# Swapping side chains on a minibinder for CyaY

The target is the iron donor protein CyaY from Burkholderiales.

Target sequence: MAHSDSPAQRLTLNDLDYHQRTHAILAAVEKHLDRWLEEDVVDIDSQRNGGLLELKLPGGSAIILNTQPPLQELWLACRAGGYHFACMADAAHPQGQWRDTKTGALFTEVLAQALSDQAGMALTLDLPQ

Starting minibinder: MFEDFFKKLNKKKKEELEQALEQYEIIKRILMEMAENGDEDDFEPVLKALEESFEEAVEKLLQ

Here is the predicted structure of the unmutated complex.
Amino acid sequence: MAHSDSPAQRLTLNDLDYHQRTHAILAAVEKHLDRWLEEDVVDIDSQRNGGLLELKLPGGSAIILNTQPPLQELWLACRAGGYHFACMADAAHPQGQWRDTKTGALFTEVLAQALSDQAGMALTLDLPQ
Amino acid sequence: MFEDFFKKLNKKKKEELEQALEQYEIIKRILMEMAENGDEDDFEPVLKALEESFEEAVEKLLQ
């Protein structure tokens, strides 16, 4: 049984804030990919169309990120499965963090694991929320 | 399959489902194009995940 004083709550964001936060996340992912390519770490191609970000990994596998405005969610599809994230606030993060709606796992951590698995090397991310 | 379903929804839910369906079709087309140029074993699990995610989205929007 959890003994937290402030259990996480799903936030309802206004449409502009939802858009700005999710698109900032996608842009930050793109920056990581560009840096990794520039530094000869790994070559992951990407293509962006609004709230959709497609990643093509070495070896030919894919990772798909997309926004879902009607649900206020951020989605990830990868070799391991499909994941849905919502903005969840607690006392430590009153602005919210993007967490898996089923498990509570952080988006940043789930995406880093998917990238690492499909790239065959350890990769880490630092993303806005 | 979804056309009959749309006939029974109020306008707001219909628009939300149409947006989700449009996004699903775009992503599906992208994955199919990638699979044509690559190894299907690398793309089939992602396509399955996409299909399951879309079914879940339909369920959530109908609540």
């Amino acid at each position: 049984m959890a003994h937290s004083d402030s259990p996480a709550q799903r936030l309802t964001l206004n449409d502009l804030d939802y858009h700005q936060r999710t698109h900032a996340i996608l842009a930050a992912v793109e920056k990581h990919l560009d840096r990794w390519l520039e530094e000869d770490v790994v070559d992951i191609d990407s293509q962006r169309n609004g709230g959709l970000l497609e990643l093509k990994l070495p070896g030919g596998s894919a990772i798909i990120l997309n926004t879902q405005p009607p649900l206020q969610e951020l989605w990830l599809a990868c070799r391991a499965g499909g994941y849905h994230f919502a903005c969840m606030a607690d006392a430590a993060h009153p602005q919210g963090q993007w967490r898996d709606t089923k498990t509570g796992a952080l988006f940043t951590e789930v995406l880093a694991q998917a990238l690492s698995d499909q790239a065959g090397m350890a990769l880490t991310l630092d993303l806005p929320q | 399959m979804f056309e009959d379903f749309f006939k029974k929804l109020n306008k707001k839910k219909k628009e939300e489902l149409e947006q989700a369906l449009e996004q699903y079709e775009i992503i599906k087309r992208i994955l199919m194009e990638m699979a044509e140029n690559g190894d299907e074993d690398d793309f089939e699990p992602v396509l399955k995940a996409l299909e399951e995610s879309f079914e879940e989205a339909v369920e959530k929007l109908l609540q």

All structures and effects described here are computed predictions, and none has been confirmed by experiment.

## 1. I27V/E40R/A49F

Problem: With the starting binder as the reference, what do I27V in helix 1 and E40R/A49F in helix 2 do?

Solution: They are predicted to impair binding. In the reference, I27 rests against the target's L52, I64 and N66, A49 meets target G81, and E40 has no lasting partner. The variant cannot be placed reliably, so its contacts offer no way to assign blame.

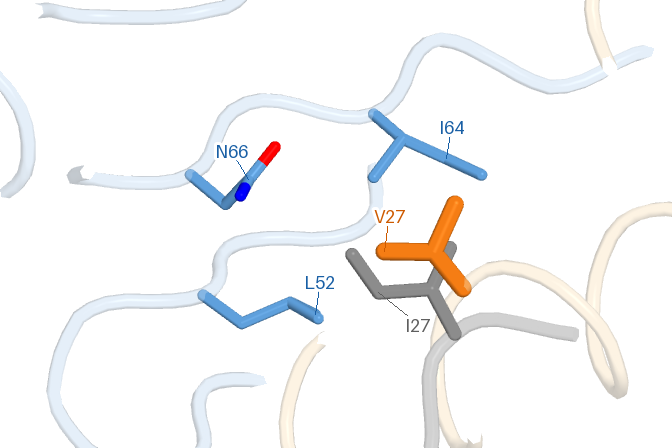
I27V beside target L52, I64 and N66, with the old side chain gray, the new one orange and target residues blue. In every panel, a dashed line is a polar contact in that particular model; a bond that most other predictions lack is treated as absent in the text.

## 2. D42R/F54V/L61V

Problem: How does helix 2 respond to D42R/F54V/L61V?

Solution: Predicted affinity falls, and the binder's position becomes uncertain. D42 originally lies against target S61, F54 grazes target W75, and L61 covers the target's P70 and L71. The smaller valines may give up hydrophobic contact, though the charge reversal could also matter.

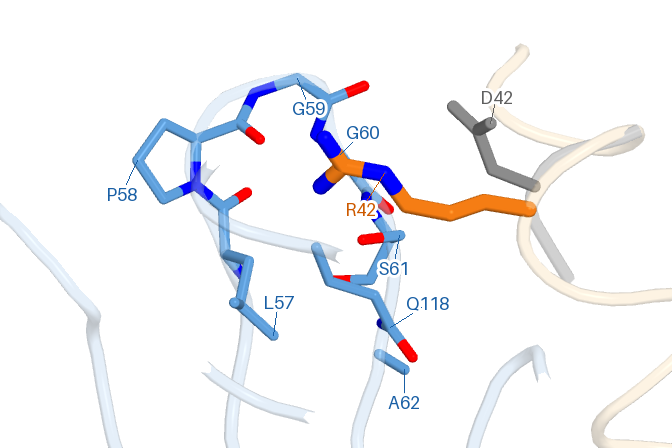
D42R with the target stretch from L57 to A62, plus Q118.

## 3. E22K/M34Q/F43Y/A49F

Problem: What comes of pairing E22K/M34Q in helix 1 with F43Y/A49F in helix 2?

Solution: The combination is predicted to improve binding and becomes the reference. The binder shifts, and F49 spreads over the target's G82, Y83 and H84, where alanine reached only G81. Glycine leaves backbone exposed, which plausibly suits a flat ring.

Whereas M34 leaned on target K56 and A62, Q34 hydrogen-bonds to the backbone of target G60 and lies along S61 and A62. Position 43 moves from target A62 to R79, K22 brushes target N49, and the unchanged F54 settles onto target W75. No swap can take sole credit, and A49F also appeared in the unfavorable first variant.

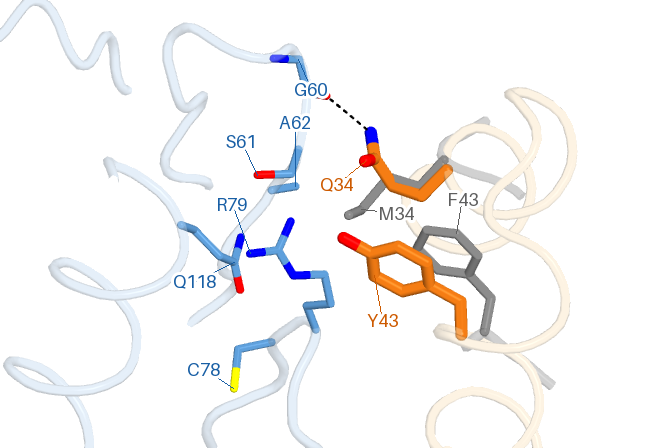
M34Q and F43Y among target G60, S61, A62, C78, R79 and Q118.

## 4. K12R/V46D

Problem: What happens with K12R/V46D, one swap in each helix?

Solution: The pair is predicted to destabilize the complex severely, leaving no dependable arrangement. In the reference, K12 forms a salt bridge with target D15 and V46 sits against target G81. Arginine keeps the positive charge, so the likelier problem is aspartate, which is costly to shield from water.

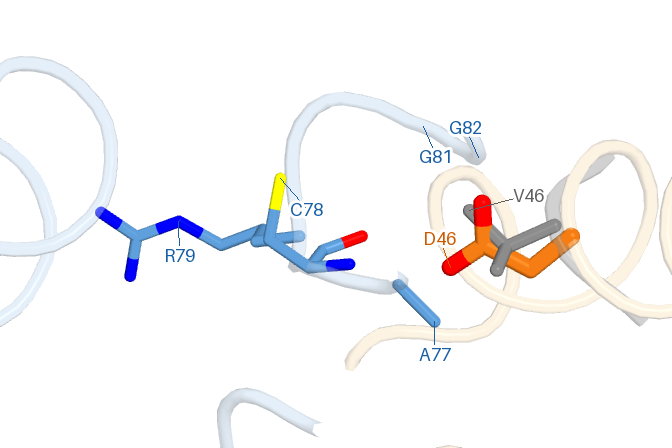
V46D near target A77, C78, R79, G81 and G82.

## 5. I26V/I27V/I30V/L61F

Problem: How does trimming helix 1 with I26V/I27V/I30V combine with L61F?

Solution: Predicted affinity drops steeply, and no clear binding mode emerges. The binder's isoleucines form a ridge across the target's strand residues L52, E54, I64 and N66, while L61 touches target P70. Removing a carbon from each isoleucine may loosen that fit, although the bulkier F61 is also a suspect.

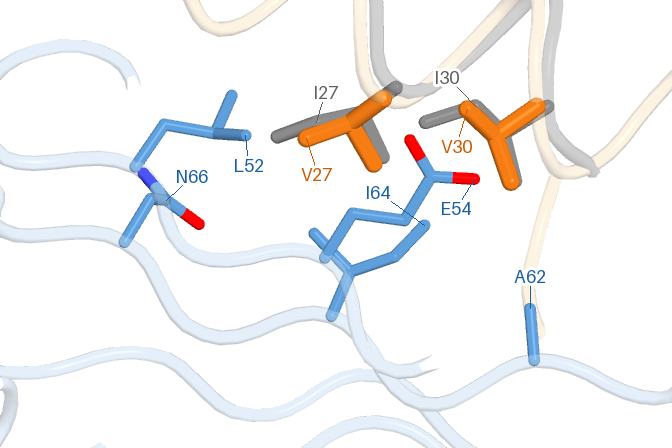
I27V and I30V facing target L52, E54, A62, I64 and N66.

## 6. F49S/F54Y

Problem: What does making helix 2 more polar with F49S/F54Y do?

Solution: It is predicted to impair binding greatly. S49 only skims target G82 and H84, where phenylalanine covered both along with Y83. Y54 likewise keeps only a light touch on target W75. Weaker aromatic packing is a reasonable explanation, but the two sites are not tested separately.

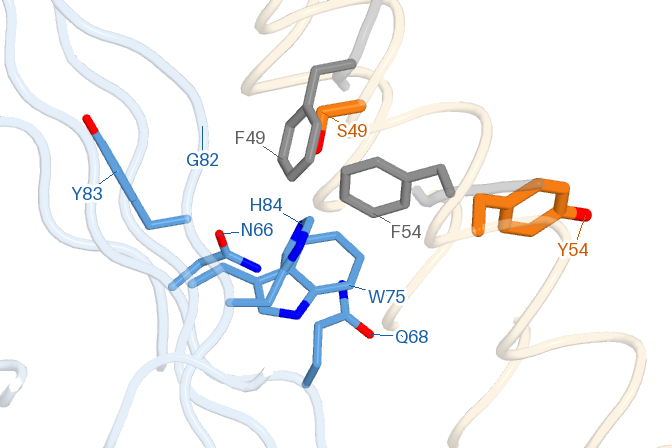
F49S and F54Y with target residues including W75, G82, Y83 and H84.

## 7. Y43L/A57G

Problem: Where does Y43L/A57G, also in helix 2, take the design?

Solution: Predicted affinity falls a long way, and the variant has no trustworthy placement. Y43 had lain against target R79, while A57 lightly touched the target's Q68, L71 and W75. Leucine lacks a flat face to offer the arginine, and glycine tends to weaken helices, so either could contribute.

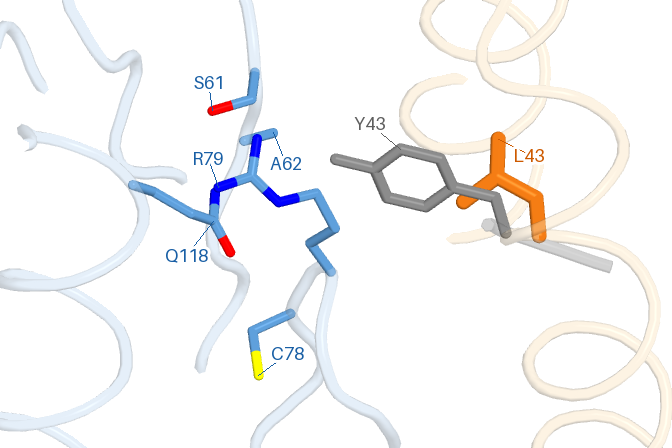
Y43L near target S61, A62, C78, R79 and Q118.

## 8. L31K/F54N

Problem: What if each helix gains a polar side chain through L31K/F54N?

Solution: The swaps are predicted to destabilize the complex strongly. The reference sets L31 against target I64 and F54 against target W75. Lysine and asparagine are probably poor partners for those nonpolar side chains, though the variant's geometry is too uncertain to show it.

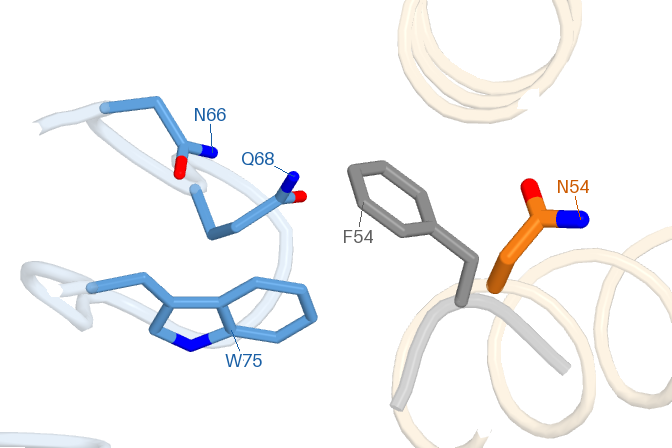
F54N beside target N66, Q68 and W75.

## 9. K12E/E15K/I27V/E51K

Problem: How do the charge reversals K12E/E15K/E51K fare together with I27V?

Solution: Predicted affinity falls sharply, with no reliable docking position. E15 and E51 have no steady partners in the reference. K12E puts a like charge where lysine paired with target D15, and I27V shortens the side chain facing target L52, I64 and N66. The recurrence of I27V in weaker variants is suggestive, but it never appears alone.

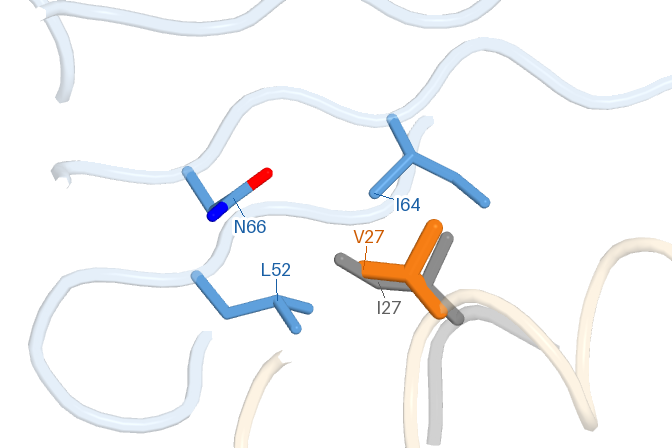
I27V opposite target L52, I64 and N66.

## 10. Q23R/I26V/L31S/K60N

Problem: What follows from Q23R/I26V/L31S in helix 1 plus K60N in helix 2?

Solution: This set is predicted to impair binding severely, and its placement is unresolved. In the reference, Q23 hydrogen-bonds to target N66 and Q68, while I26, L31 and K60 touch target L52, I64 and L71, respectively. Arginine cannot copy glutamine's mix of donor and acceptor, and the other swaps all shorten side chains, so several losses may add up.

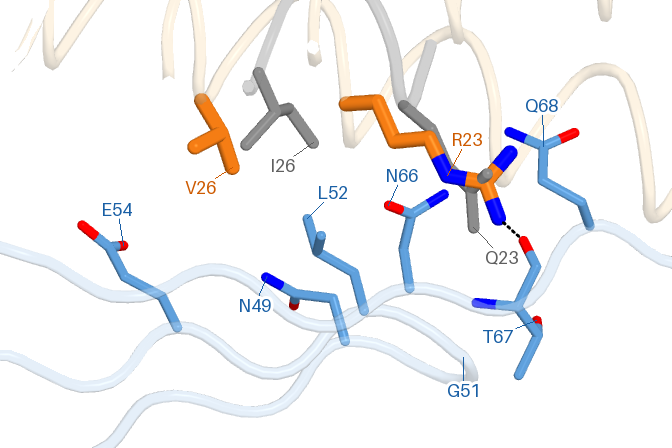
Q23R and I26V with target residues including L52, N66, T67 and Q68.

## 11. I30Y/A57S

Problem: What does adding a hydroxyl to each helix with I30Y/A57S change?

Solution: Predicted affinity falls. I30 had touched target E54 and I64, whereas Y30 hydrogen-bonds to target Q47 and E54; S57 stays marginal. The binder shifts, gaining hydrogen bonds from Q34 to target K56 and from Y43 to target E54. However, Q23 loses its hold on target L52, N66 and Q68, and the new bonds apparently do not make up for that.

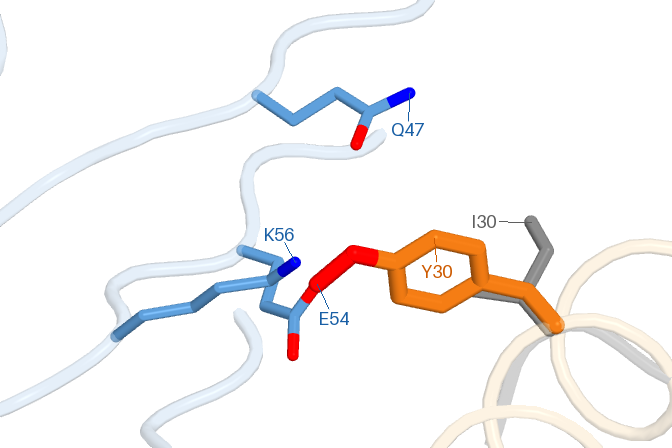
I30Y alongside target Q47, E54 and K56.

## 12. I30V/K60Y

Problem: How does a smaller residue at position 30 fare within I30V/K60Y?

Solution: The variant is predicted to destabilize the complex greatly and cannot be positioned with confidence. Valine may fall short of target E54 and I64, which I30 reaches, or tyrosine may fit poorly where K60 lay on target L71.

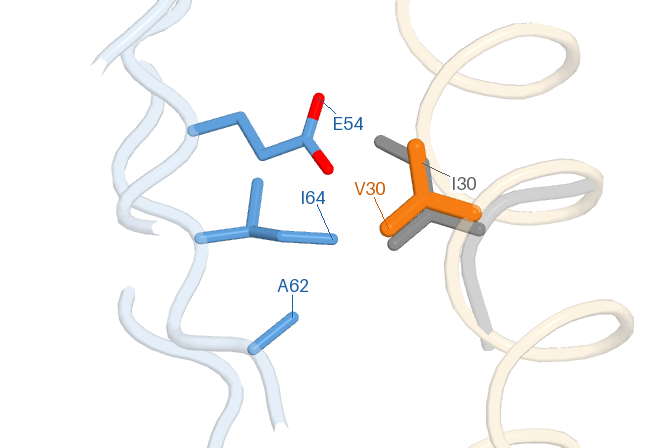
I30V next to target E54, A62 and I64.

## 13. E40R/L50M

Problem: What is the effect of E40R/L50M in helix 2?

Solution: Predicted affinity rises substantially, making this the new reference. L50 had no consistent contact, but M50 reaches the target's W75 and A77. Methionine's long, flexible side chain probably fits a surface that branched leucine missed. Position 40 has no steady partner before or after, so the contacts point to M50, although a longer-range charge effect remains possible.

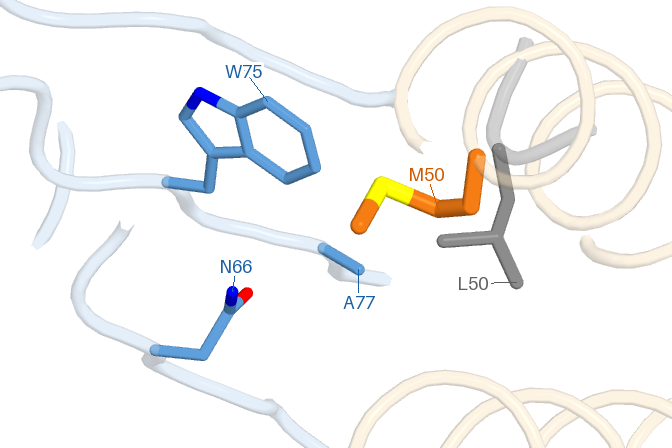
L50M with target N66, W75 and A77.

## 14. L31I/Y43M/F49N/M50Y

Problem: How does this reference respond to L31I/Y43M/F49N/M50Y?

Solution: The swaps are predicted to impair binding heavily. I31 still meets target I64, and Y50 still meets target W75 and A77. M43, however, loses tyrosine's packing against target C78 and R79 and its hydrogen bonds to Q118 and the A62 backbone. N49 keeps target G82 and hydrogen-bonds to H84 but leaves Y83. Binder E16 and Q23 also lose contacts. The missing rings at 43 and 49 seem the likeliest cause.

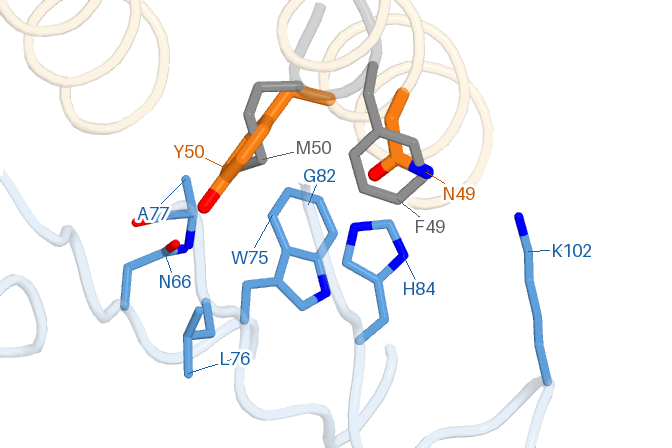
M50Y and F49N with target residues including W75, A77, G82 and H84.

## 15. F49I/F54E

Problem: What happens when F49I/F54E replaces both phenylalanines of helix 2?

Solution: Predicted affinity plunges. I49 touches target A77 instead of G82, Y83 and H84, and E54 lets go of target W75. Elsewhere, binder Q23, D42 and V46 lose interactions with target Q68, R79 and A77, respectively. Hydrophobicity alone may not suffice at 49, though the accompanying glutamate clouds that inference.

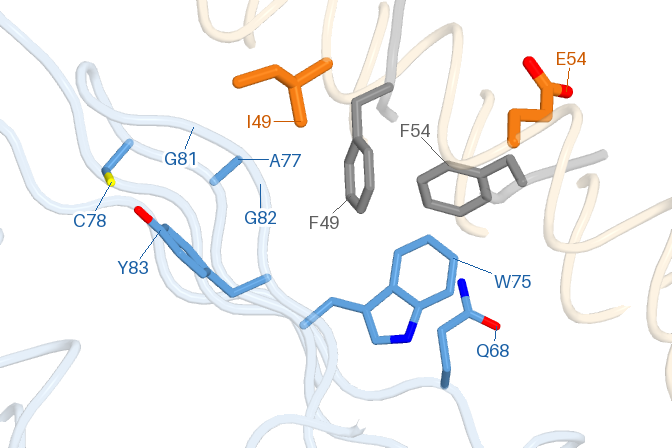
F49I and F54E with target residues including W75, A77, G82 and Y83.

## 16. Q19L/F49Y/E56F/K60G

Problem: How does Q19L/F49Y/E56F/K60G, which keeps a ring at 49, compare?

Solution: It is predicted to destabilize the complex markedly. Y49 retains target G82 and H84 but not Y83, and G60 gives up lysine's contact with target P70 and L71. Positions 19 and 56 lose faint touches on target G51 and H84. Although A57 gains target L71, binder E16 and Q23 lose contacts, so the damage looks distributed and cannot be pinned on tyrosine.

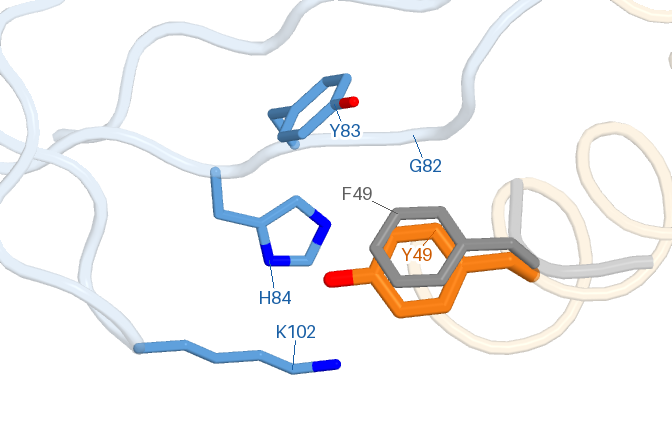
F49Y beside target G82, Y83, H84 and K102.

## 17. A20I/Y24W/D42E

Problem: What do the larger side chains of A20I/Y24W/D42E bring?

Solution: They are predicted to stabilize the complex, and the variant becomes the reference. In helix 1, A20 only grazed target Q68, whereas I20 rests on target P70, which binder E16 releases. In helix 2, E42 keeps aspartate's contact with target R79 and adds a salt bridge, plausibly through its longer reach. Position 24 has no steady target contact either way. The contacts suggest I20 and E42 as contributors without separating them.

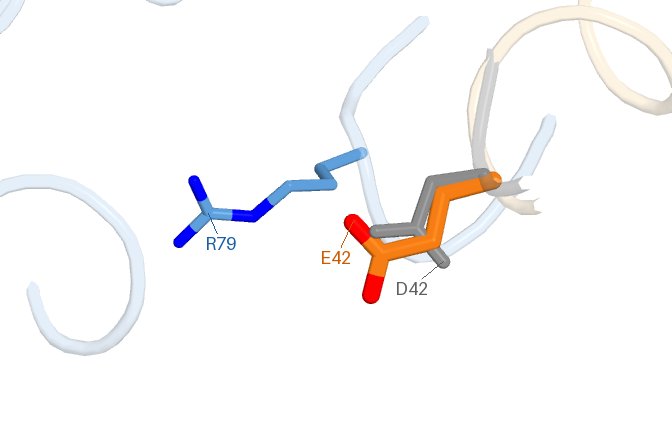
D42E next to target R79.

## 18. K12E/M32E/E55Q

Problem: What does redistributing charge with K12E/M32E/E55Q do?

Solution: Predicted affinity is essentially unchanged, and the reference stays. K12 by now only brushes target D15, and E12 loses that touch. Positions 32 and 55 have no lasting partners before or after, which probably explains the tolerance.

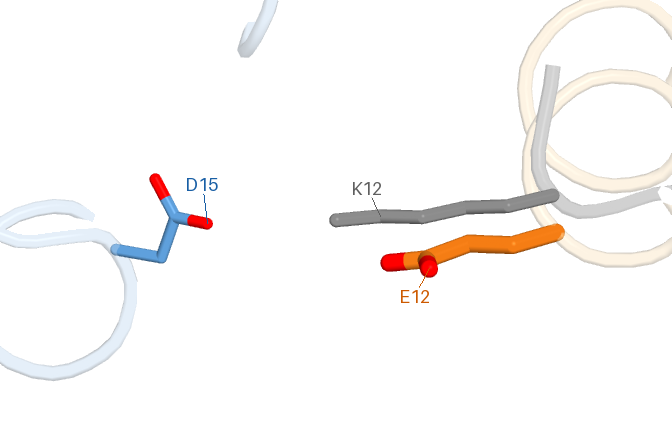
K12E and target D15.

## What the predictions favor against CyaY

The best design is variant 17, with much higher predicted affinity than the start. It carries E22K/M34Q/F43Y/A49F, E40R/L50M and A20I/Y24W/D42E.

Final sequence: MFEDFFKKLNKKKKEELEQILKQWEIIKRILMEQAENGDRDEYEPVLKFMEESFEEAVEKLLQ

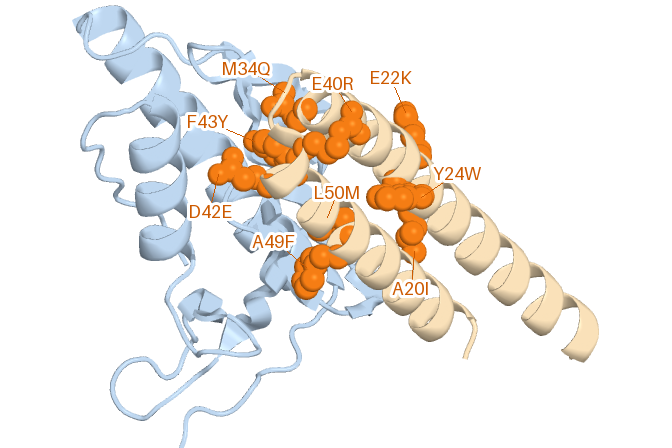
The whole final complex, with the target pale blue, the binder pale orange and side chains that differ from the start as orange spheres.

Because every variant combines swaps, preferences at single positions remain inferences. On helix 1, the predictions favor full-sized aliphatic residues: I26, I27, I30 and L31 over the target's L52 and I64 patch, and I20 on target P70. Glutamines flank the ridge, with Q23 hydrogen-bonding to target N66, Q68 and the T67 backbone, and Q34 to the backbone of target G60 and A62.

On helix 2, they favor phenylalanine at 49 across target G82 to H84, methionine at 50 and phenylalanine at 54 against target W75, and nonpolar V46 by target A77 and G81. Tyrosine at 43 combines packing with hydrogen bonds, and glutamate at 42 pairs with target R79. S53, never varied, hydrogen-bonds to target H84, while K60 and L61 cover the area around target P70.

The predictions argue against shortening the ridge to valines, removing the rings at 43, 49 or 54, putting polar or charged residues at 31, 46 or 54, introducing glycine into helix 2, and gaining new hydrogen bonds at the expense of those made by Q23.